A proline in a surface loop of a RidA family protein from Burkholderiales marks the site studied here. It lies between an aspartate and a glutamate, and the starting antibody Fv surrounds it with light-chain tyrosines. All structures and binding effects described below are computed, and none has been measured.

Target sequence: MTESSKQPSTGGHYSLWRRAGGLIFVAGQVPRDPERNIIGDTIEEQTTAVLNNLRLVLEDAGTDFSRLVRVQVYLSDIGEFQRFNTVYAQVIGTAAPVRTTIGCALNGVRIEIDAVAEPGDAPIRPAVNS

Starting Fv: VH: QVQLQQSGGGLVQPGGSMKIFCAASGFTETLLLMDWVRQSPEKGLEWVAEILSEKFGGETYYAESVKGRFTITRDDSKSRMSLQMNSLRAEDTGIYYCSGKDNYGRYWGQGTTVTVSS VL: DIQLTQTPLSLPVSLGDQASISCRSSQSSKYDEYYAKAHWYLQKPGQSPKLLIYKTSDRASGVPDRFSGSGSGTDFTLKISSVEAEDLGVYFCSQYARSLTFGGGTKLEIK

The two are predicted to dock like this:
């Protein structure tokens, strides 16, 4: 697998995702298309867009939401937490990664999310001495 | 109305250097990104380099064919972008267009010819 | 790394003919396929490229209704319902995925 793809962002010297130590690390996803146009006006619309971009990157890395381990959420206005969280819960489904959510300055968007996941097709080894 | 106005260009010998310029006017906000695209009969339209606005970190990207030889820069306070071209080769000959993007569209300069010949 | 292949390379027409130009991208990720848009430019001799269609189907300001674009994923089409003399020139498709990429061009010319 290659980690050097710039998908879905067109950013600088970093990978969209990278496999290391048995985990997949995903770069921060924003509610932008490949041409940097903002997708959606509201926190609800932008949360949907960011999570869709995250899903697409996970699929390219051979994994999915059910394998998420950690999610970090950055909001441009922490006062929008509850509105963000409602959409997040609907989209993420039954996945239960650990999560941190903070408010911070963002470049023209309301939300950014990075994540860590397990590989989707890694074999599960049975416990030997359980 | 919005306009990208190019300047510079001309004849240069192989191994030489040249700088070309692109000035933006009539825009209400800083362009999110700006590009150089060149055109030749052999390769058609070929992307050369891109630079993001200072708001997005001013990051630069280059086509593999020019990496290490060309340097793109911009000065958002003067609404200006430039391309420094070093170690020029015959295959760098072409019409160079600047292009810029805002949230509403993509705009093109008029083109400037760079000829690398002995 | 995405290559755009335009067909045909040359399209001879009579004025008033319908014209159709194809653009196909070589490979894309699921992200690229989901968001894929083609932009179309017309370049007349001695001029810079002029935007005709953006986001696959949206006409740029001042572009006549005879121009239409369609497509998704890896396959995109520009159509001209009735070619006029001012439409002659070279048409380029373009995508922005990892970088700004162009097709090789299609010359629309009189038979």

Numbering is sequential along each chain. Binder residues are marked heavy-chain or light-chain, and all others belong to the target. The proline is Pro34, in the loop from Arg32 to Ile39. Initially the light chain covers Pro34, Glu35 and a helix bearing Asn53, Leu56 and Asp60, while the heavy chain reaches Arg36, Asn37 and Asn107. Each mutant is made from, and compared with, the best design so far, called the template.

## Light-chain Y31M/D32V

This pair of CDR-L1 edits is predicted to bind better than the starting design. Light-chain Tyr31 rests against Pro34 and Leu56 and hydrogen-bonds to the Arg32 backbone; methionine gives up that bond and lies against Pro34 and Asn53. Light-chain Asp32 has no persistent contact, whereas valine grazes Pro34. Nonpolar side chains plausibly suit the proline ring, although neither edit can be credited alone. The mutant becomes the template.

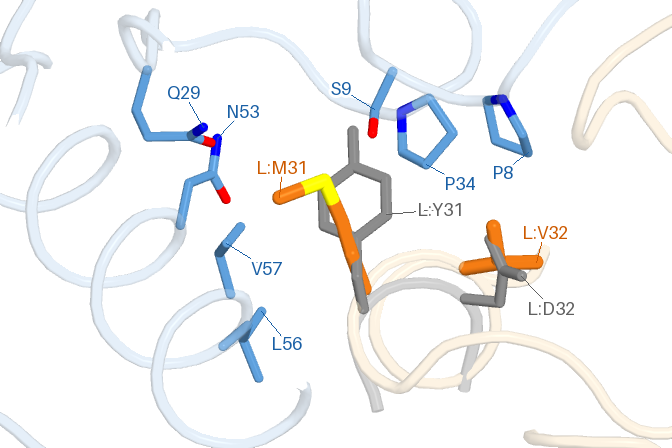
Light-chain Y31M/D32V near Pro34, Asn53 and Leu56, with old side chains in gray, new ones in orange and target residues in blue. Each close-up shows one of several predicted models, with close polar atoms joined by dashes; the text goes by what most predictions agree on, which may be fewer bonds.

## Heavy-chain E59Y and light-chain Y96F

Together these edits are predicted to be neutral. In CDR-H2, tyrosine extends the glutamate's contact with Gly12 to Gly11. In CDR-L3, phenylalanine lacks the hydroxyl and loses a hydrogen bond to Lys6, but stays against Pro34 and Glu35 and adds Pro8. Gains and losses may cancel, and the template is unchanged.

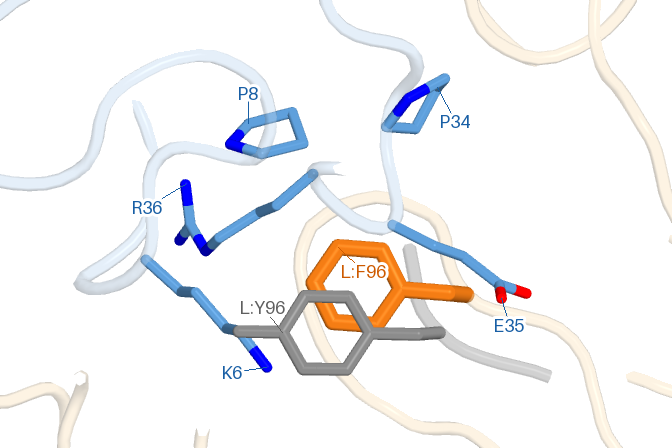
Light-chain Y96F with Lys6, Pro8, Pro34 and Glu35.

## Heavy-chain L52Q and light-chain S29R

This mutant is predicted to bind far worse and is discarded. In the template, heavy-chain Leu52 in CDR-H2 leans on Arg36, and light-chain Ser29 in CDR-L1 only brushes Asp60. No reliable complex emerges after the edits. Either the loss of a nonpolar partner for the arginine's long side chain or added bulk in CDR-L1 could be responsible.

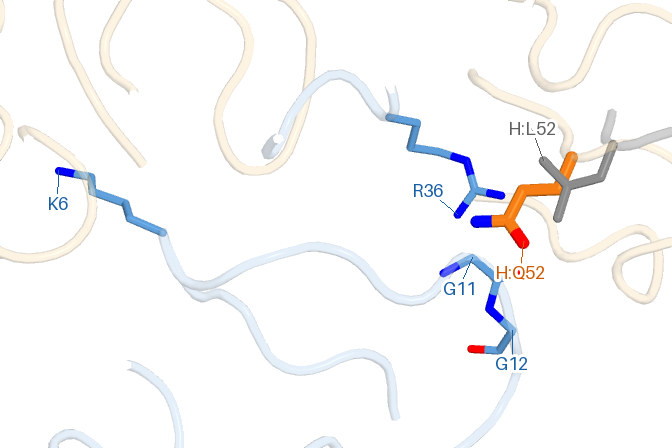
Heavy-chain L52Q near Arg36, Gly11 and Gly12.

## Heavy-chain E59D/K101Y and light-chain Y35F

The combination is predicted to be strongly deleterious, and the template stands. Heavy-chain Glu59 touches Gly12, while heavy-chain Lys101 in CDR-H3 lies along Glu35 and Arg36 and hydrogen-bonds to Asn37. Light-chain Tyr35 in CDR-L1 sits among Asp33, Pro34, Ile39 and Asn53, hydrogen-bonding to the last. The mutant cannot be placed with confidence. Removing the lysine's amine and the tyrosine's hydroxyl may both matter, but their effects are not separated.

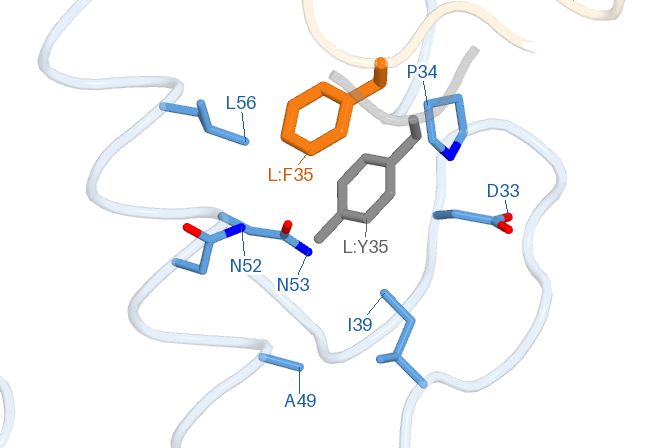
Light-chain Y35F, laid onto the template's pose, among Asp33, Pro34, Ile39 and Asn53.

## Light-chain R98F

This CDR-L3 edit is predicted to be beneficial. The arginine lies against Lys6, another positive side chain. Phenylalanine instead meets Gln7, Pro8 and Pro34, and its backbone hydrogen-bonds to the Pro34 backbone and to Arg36. The Fv shifts, and Arg36 gains a salt bridge with heavy-chain Glu50 and a hydrogen bond with light-chain Tyr96. Aromatic rings stack well on prolines, which probably favors this arrangement. The edit is carried forward.

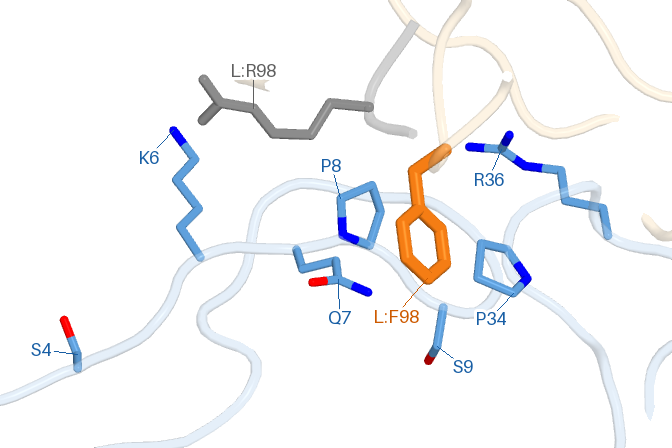
Light-chain R98F with Lys6, Gln7, Pro8, Pro34 and Arg36.

## Light-chain V32R

With arginine here, the Fv is predicted to bind much worse. Valine lightly touches Gln7 and Pro34, but arginine finds no lasting partner. The binder moves, and Arg36 loses its links to heavy-chain Glu50 and light-chain Tyr96. As the original aspartate also lacked contacts, this position seems better suited to a compact nonpolar residue than to a charge. Valine is retained.

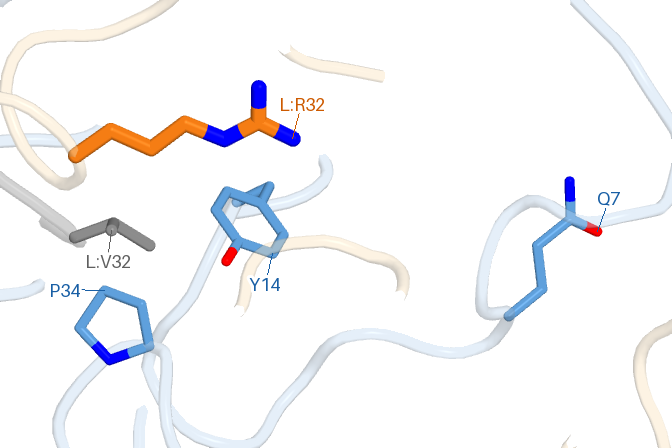
Light-chain V32R near Gln7, Tyr14 and Pro34.

## Heavy-chain K55S

The serine mutant is predicted to bind about as well as the template. This CDR-H2 lysine only skims Asn107 and Gly108, and its replacement makes a backbone hydrogen bond to Asn107. The starting design makes such a bond with lysine present, suggesting that the side chain matters little. The edit is not adopted.

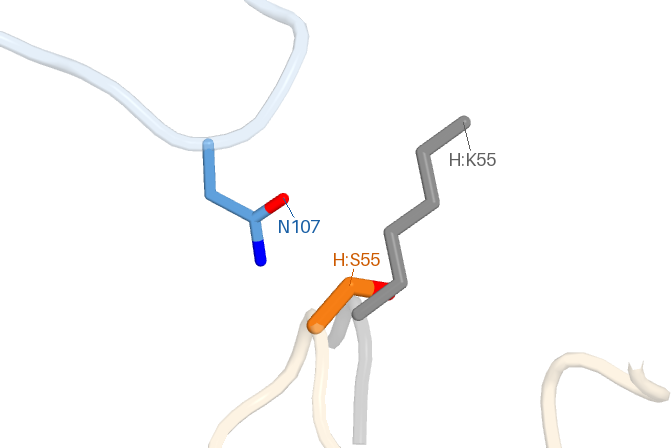
Heavy-chain K55S beside Asn107, with the old binder laid onto the new pose.

## Light-chain A97G

Removing this CDR-L3 methyl group is predicted to be highly deleterious. Alanine has only marginal contact with Pro34, as does glycine with Ser4 and Pro34, yet the complex rearranges. Light-chain Phe98 loses its packing and backbone bond with Pro34, and light-chain Tyr96 its bond to Arg36. New contacts with Arg125, including a salt bridge from light-chain Glu33, do not compensate. Glycine may loosen the loop that positions these aromatic residues, and alanine stays.

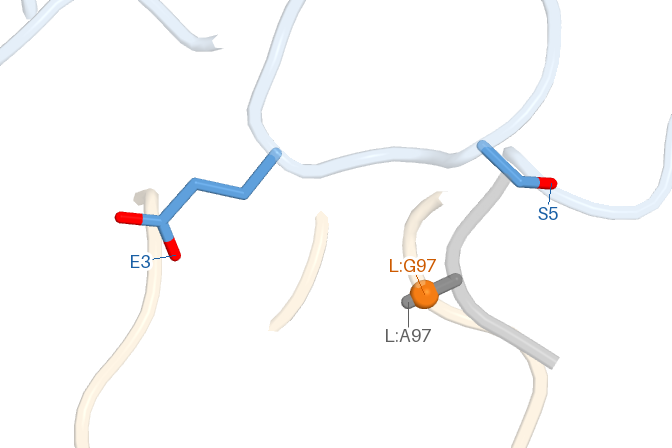
Light-chain A97G near Glu3 and Ser5, with the old binder laid onto the new pose.

## Light-chain K30H

Histidine at this CDR-L1 position is predicted to be neutral. Lysine rests on Leu56 and Asp60. Histidine keeps both, adds Glu59 and Arg125, and hydrogen-bonds to Asp60 through side chain and backbone. Light-chain Ser28 and Glu33 also engage Arg125, and heavy-chain Tyr61 reaches Ser9. The contacts do not explain the absence of a gain, and the template keeps its lysine.

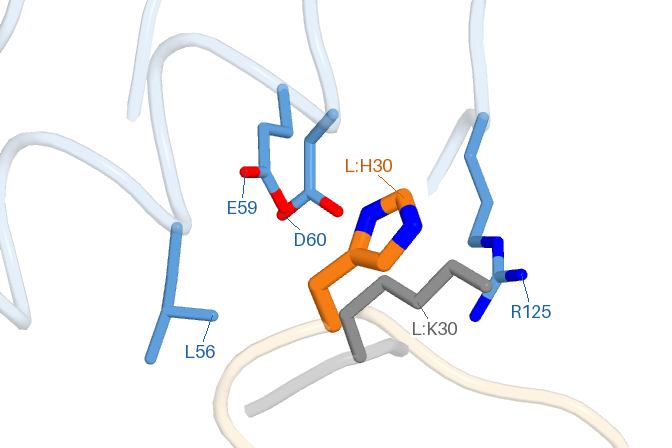
Light-chain K30H with Leu56, Glu59, Asp60 and Arg125.

## Light-chain S29L

The leucine mutant is predicted to bind far worse and is set aside. Serine makes only glancing contact with Gln7 and Asp60, yet its replacement leaves no dependable model of the complex. Since the earlier arginine-containing mutant fares similarly, CDR-L1 may need a small residue here for space or for its own shape.

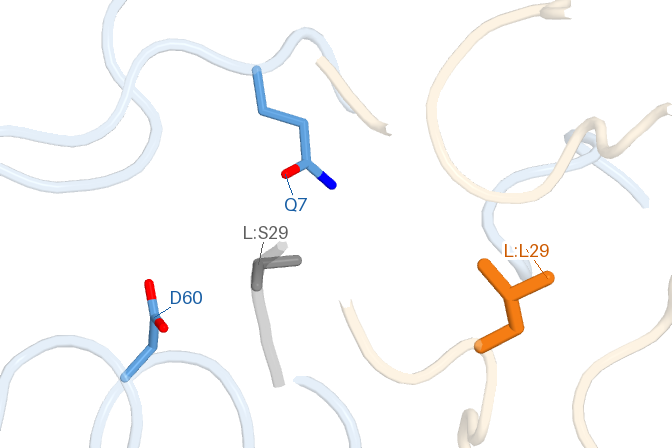
Light-chain S29L, laid onto the template's pose, near Gln7 and Asp60.

## Heavy-chain E50Y/N103Y and light-chain Y96F

These edits together are predicted to bind better. Heavy-chain Tyr50 in CDR-H2 replaces the glutamate's salt bridge to Arg36 with a hydrogen bond. Heavy-chain Tyr103 in CDR-H3 settles against Asn37, which asparagine scarcely reaches. Light-chain Phe96 remains on Glu35 but loses the hydrogen bond to Arg36. Elsewhere, heavy-chain Leu32 meets Asn37, heavy-chain Tyr61 meets Gly12, and heavy-chain Tyr62 forms a backbone-to-backbone bond with Gly11. Broader heavy-chain coverage may account for the gain, though no edit is isolated. The mutant becomes the template.

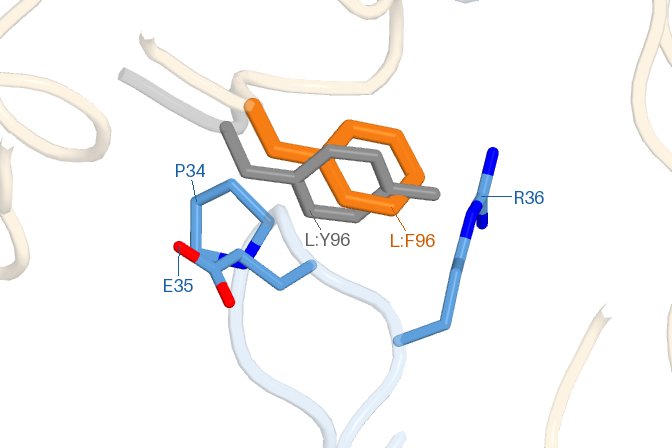
Light-chain Y96F with Pro34, Glu35 and Arg36.

## Light-chain Y35T

Threonine is predicted to be severely deleterious, and the model no longer settles on a credible complex. The tyrosine spans Asp33, Pro34 and Ile39 and hydrogen-bonds to Asn53 on the helix. Threonine also has a hydroxyl, but is presumably too short to fill this space or reach that partner. Tyrosine is kept.

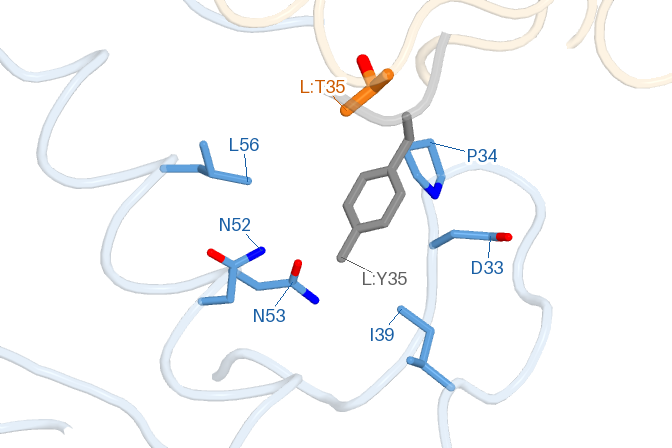
Light-chain Y35T, laid onto the template's pose, among Asp33, Pro34, Ile39 and Asn53.

## Light-chain F96Y/F98R

Restoring both starting residues is predicted to be strongly deleterious, with no trustworthy placement of the Fv. In the template, light-chain Phe96 contacts Glu35, while light-chain Phe98 nestles among Pro8, Thr10, Leu16 and Pro34 and bonds to the Pro34 backbone. Losing the latter ring is the likelier cause, given the earlier effect of R98F alone. Earlier templates accommodate both restored residues, however, so the severity probably depends on the altered heavy chain. Both phenylalanines remain.

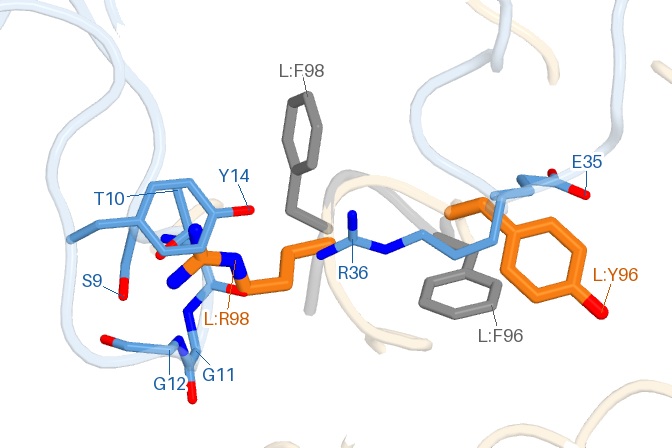
Light-chain F96Y/F98R, laid onto the template's pose, near Thr10, Tyr14, Glu35 and Arg36.

## Light-chain K30H/Y35L

This double mutant is predicted to bind much worse, and its position on the target is uncertain. Light-chain Lys30 contacts Asp60 and bonds to it through the backbone, while light-chain Tyr35 bridges the Pro34 loop and Asn53. Because K30H alone is neutral on an earlier template, suspicion falls on leucine, which offers neither a ring nor a hydroxyl. Neither edit is kept.

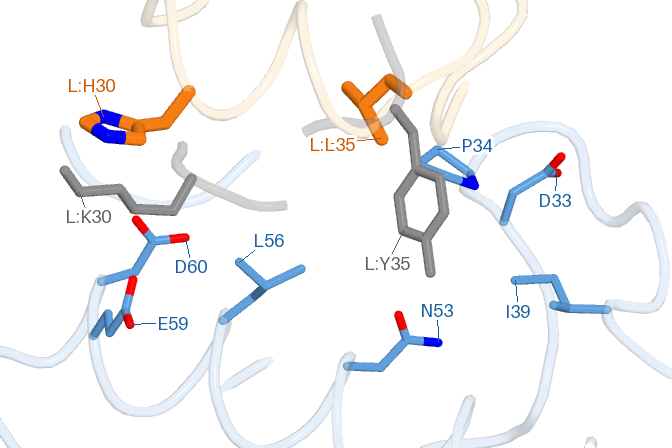
Light-chain K30H/Y35L, laid onto the template's pose, with Pro34, Ile39, Asn53 and Asp60.

## Light-chain Y34L

A leucine at this CDR-L1 position is predicted to bind far worse than tyrosine. The ring lies against Leu56, which leucine hardly reaches. Light-chain Tyr35 also loses its packing with Asn53, light-chain Val32 leaves Pro8, and heavy-chain Tyr62 loses its bond to Gly11, although heavy-chain Leu32 gains Arg36. The ring may therefore brace the wider interface, and it is retained.

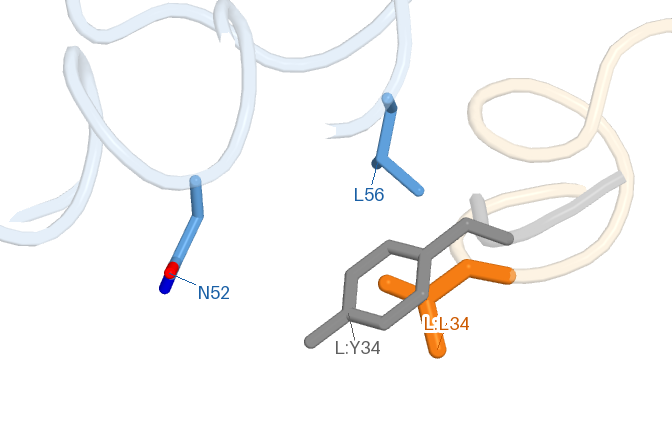
Light-chain Y34L with Asn52 and Leu56.

## Heavy-chain L32G/Y50W/K101R

These three edits are predicted to be highly deleterious and yield no convincing complex. In the template, heavy-chain Leu32 in CDR-H1 touches Asn37, heavy-chain Tyr50 hydrogen-bonds to Arg36, and heavy-chain Lys101 hydrogen-bonds to Asn37. Glycine removes a side chain, tryptophan trades the hydroxyl for bulk, and arginine enlarges the charged group. Any of these could disturb the fit around this loop, and the template is unchanged.

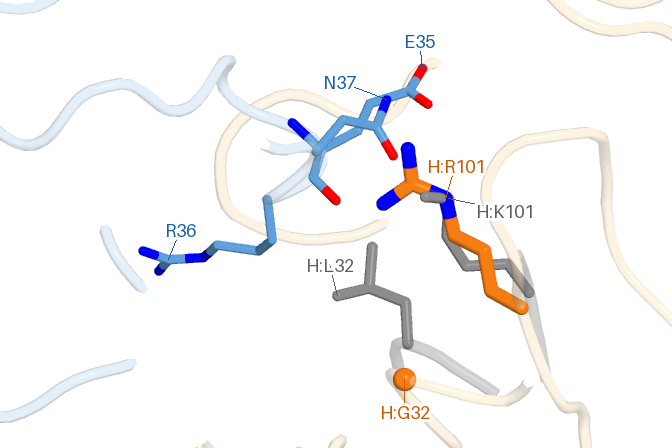
Heavy-chain L32G/K101R, laid onto the template's pose, near Glu35, Arg36 and Asn37.

## What the target favors

The best design carries heavy-chain E50Y/N103Y and light-chain Y31M/D32V/Y96F/R98F. It is predicted to bind far better than the starting Fv, with a confidently modelled interface.

Final Fv: VH: QVQLQQSGGGLVQPGGSMKIFCAASGFTETLLLMDWVRQSPEKGLEWVAYILSEKFGGETYYAESVKGRFTITRDDSKSRMSLQMNSLRAEDTGIYYCSGKDYYGRYWGQGTTVTVSS VL: DIQLTQTPLSLPVSLGDQASISCRSSQSSKMVEYYAKAHWYLQKPGQSPKLLIYKTSDRASGVPDRFSGSGSGTDFTLKISSVEAEDLGVYFCSQFAFSLTFGGGTKLEIK

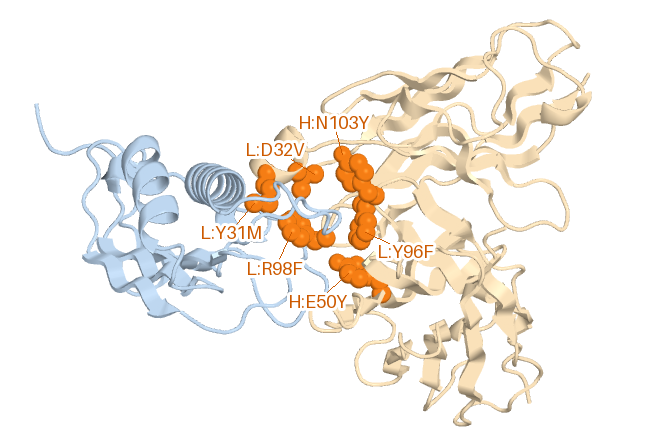
The final complex, with the target in pale blue, the binder in pale orange and side chains that differ from the start as orange spheres.

The predictions favor aromatic side chains around Pro34 and the adjacent helix. The clearest evidence supports light-chain Phe98 among Pro8, Leu16 and Pro34, light-chain Tyr35 reaching from the loop to Asn53, and light-chain Tyr34 on Leu56. Nonpolar light-chain Met31 and Val32 complete this surface.

The polar stretch from Glu35 to Asn37 appears to want hydrogen-bond partners with packing alongside. Light-chain His39 and Phe96 serve Glu35, heavy-chain Tyr50 and Leu52 serve Arg36, and heavy-chain Lys101, Leu32 and Tyr103 serve Asn37, although their individual contributions are unresolved. Heavy-chain positions 55 and 59 and light-chain position 30 tolerate some change without predicted benefit.

The predictions disfavor smaller replacements for light-chain Tyr34 and Tyr35, arginine at light-chain positions 32 and 98, bulk at light-chain position 29, and glycine at light-chain position 97. The last two show that a residue with little target contact can still be important to the modelled interface.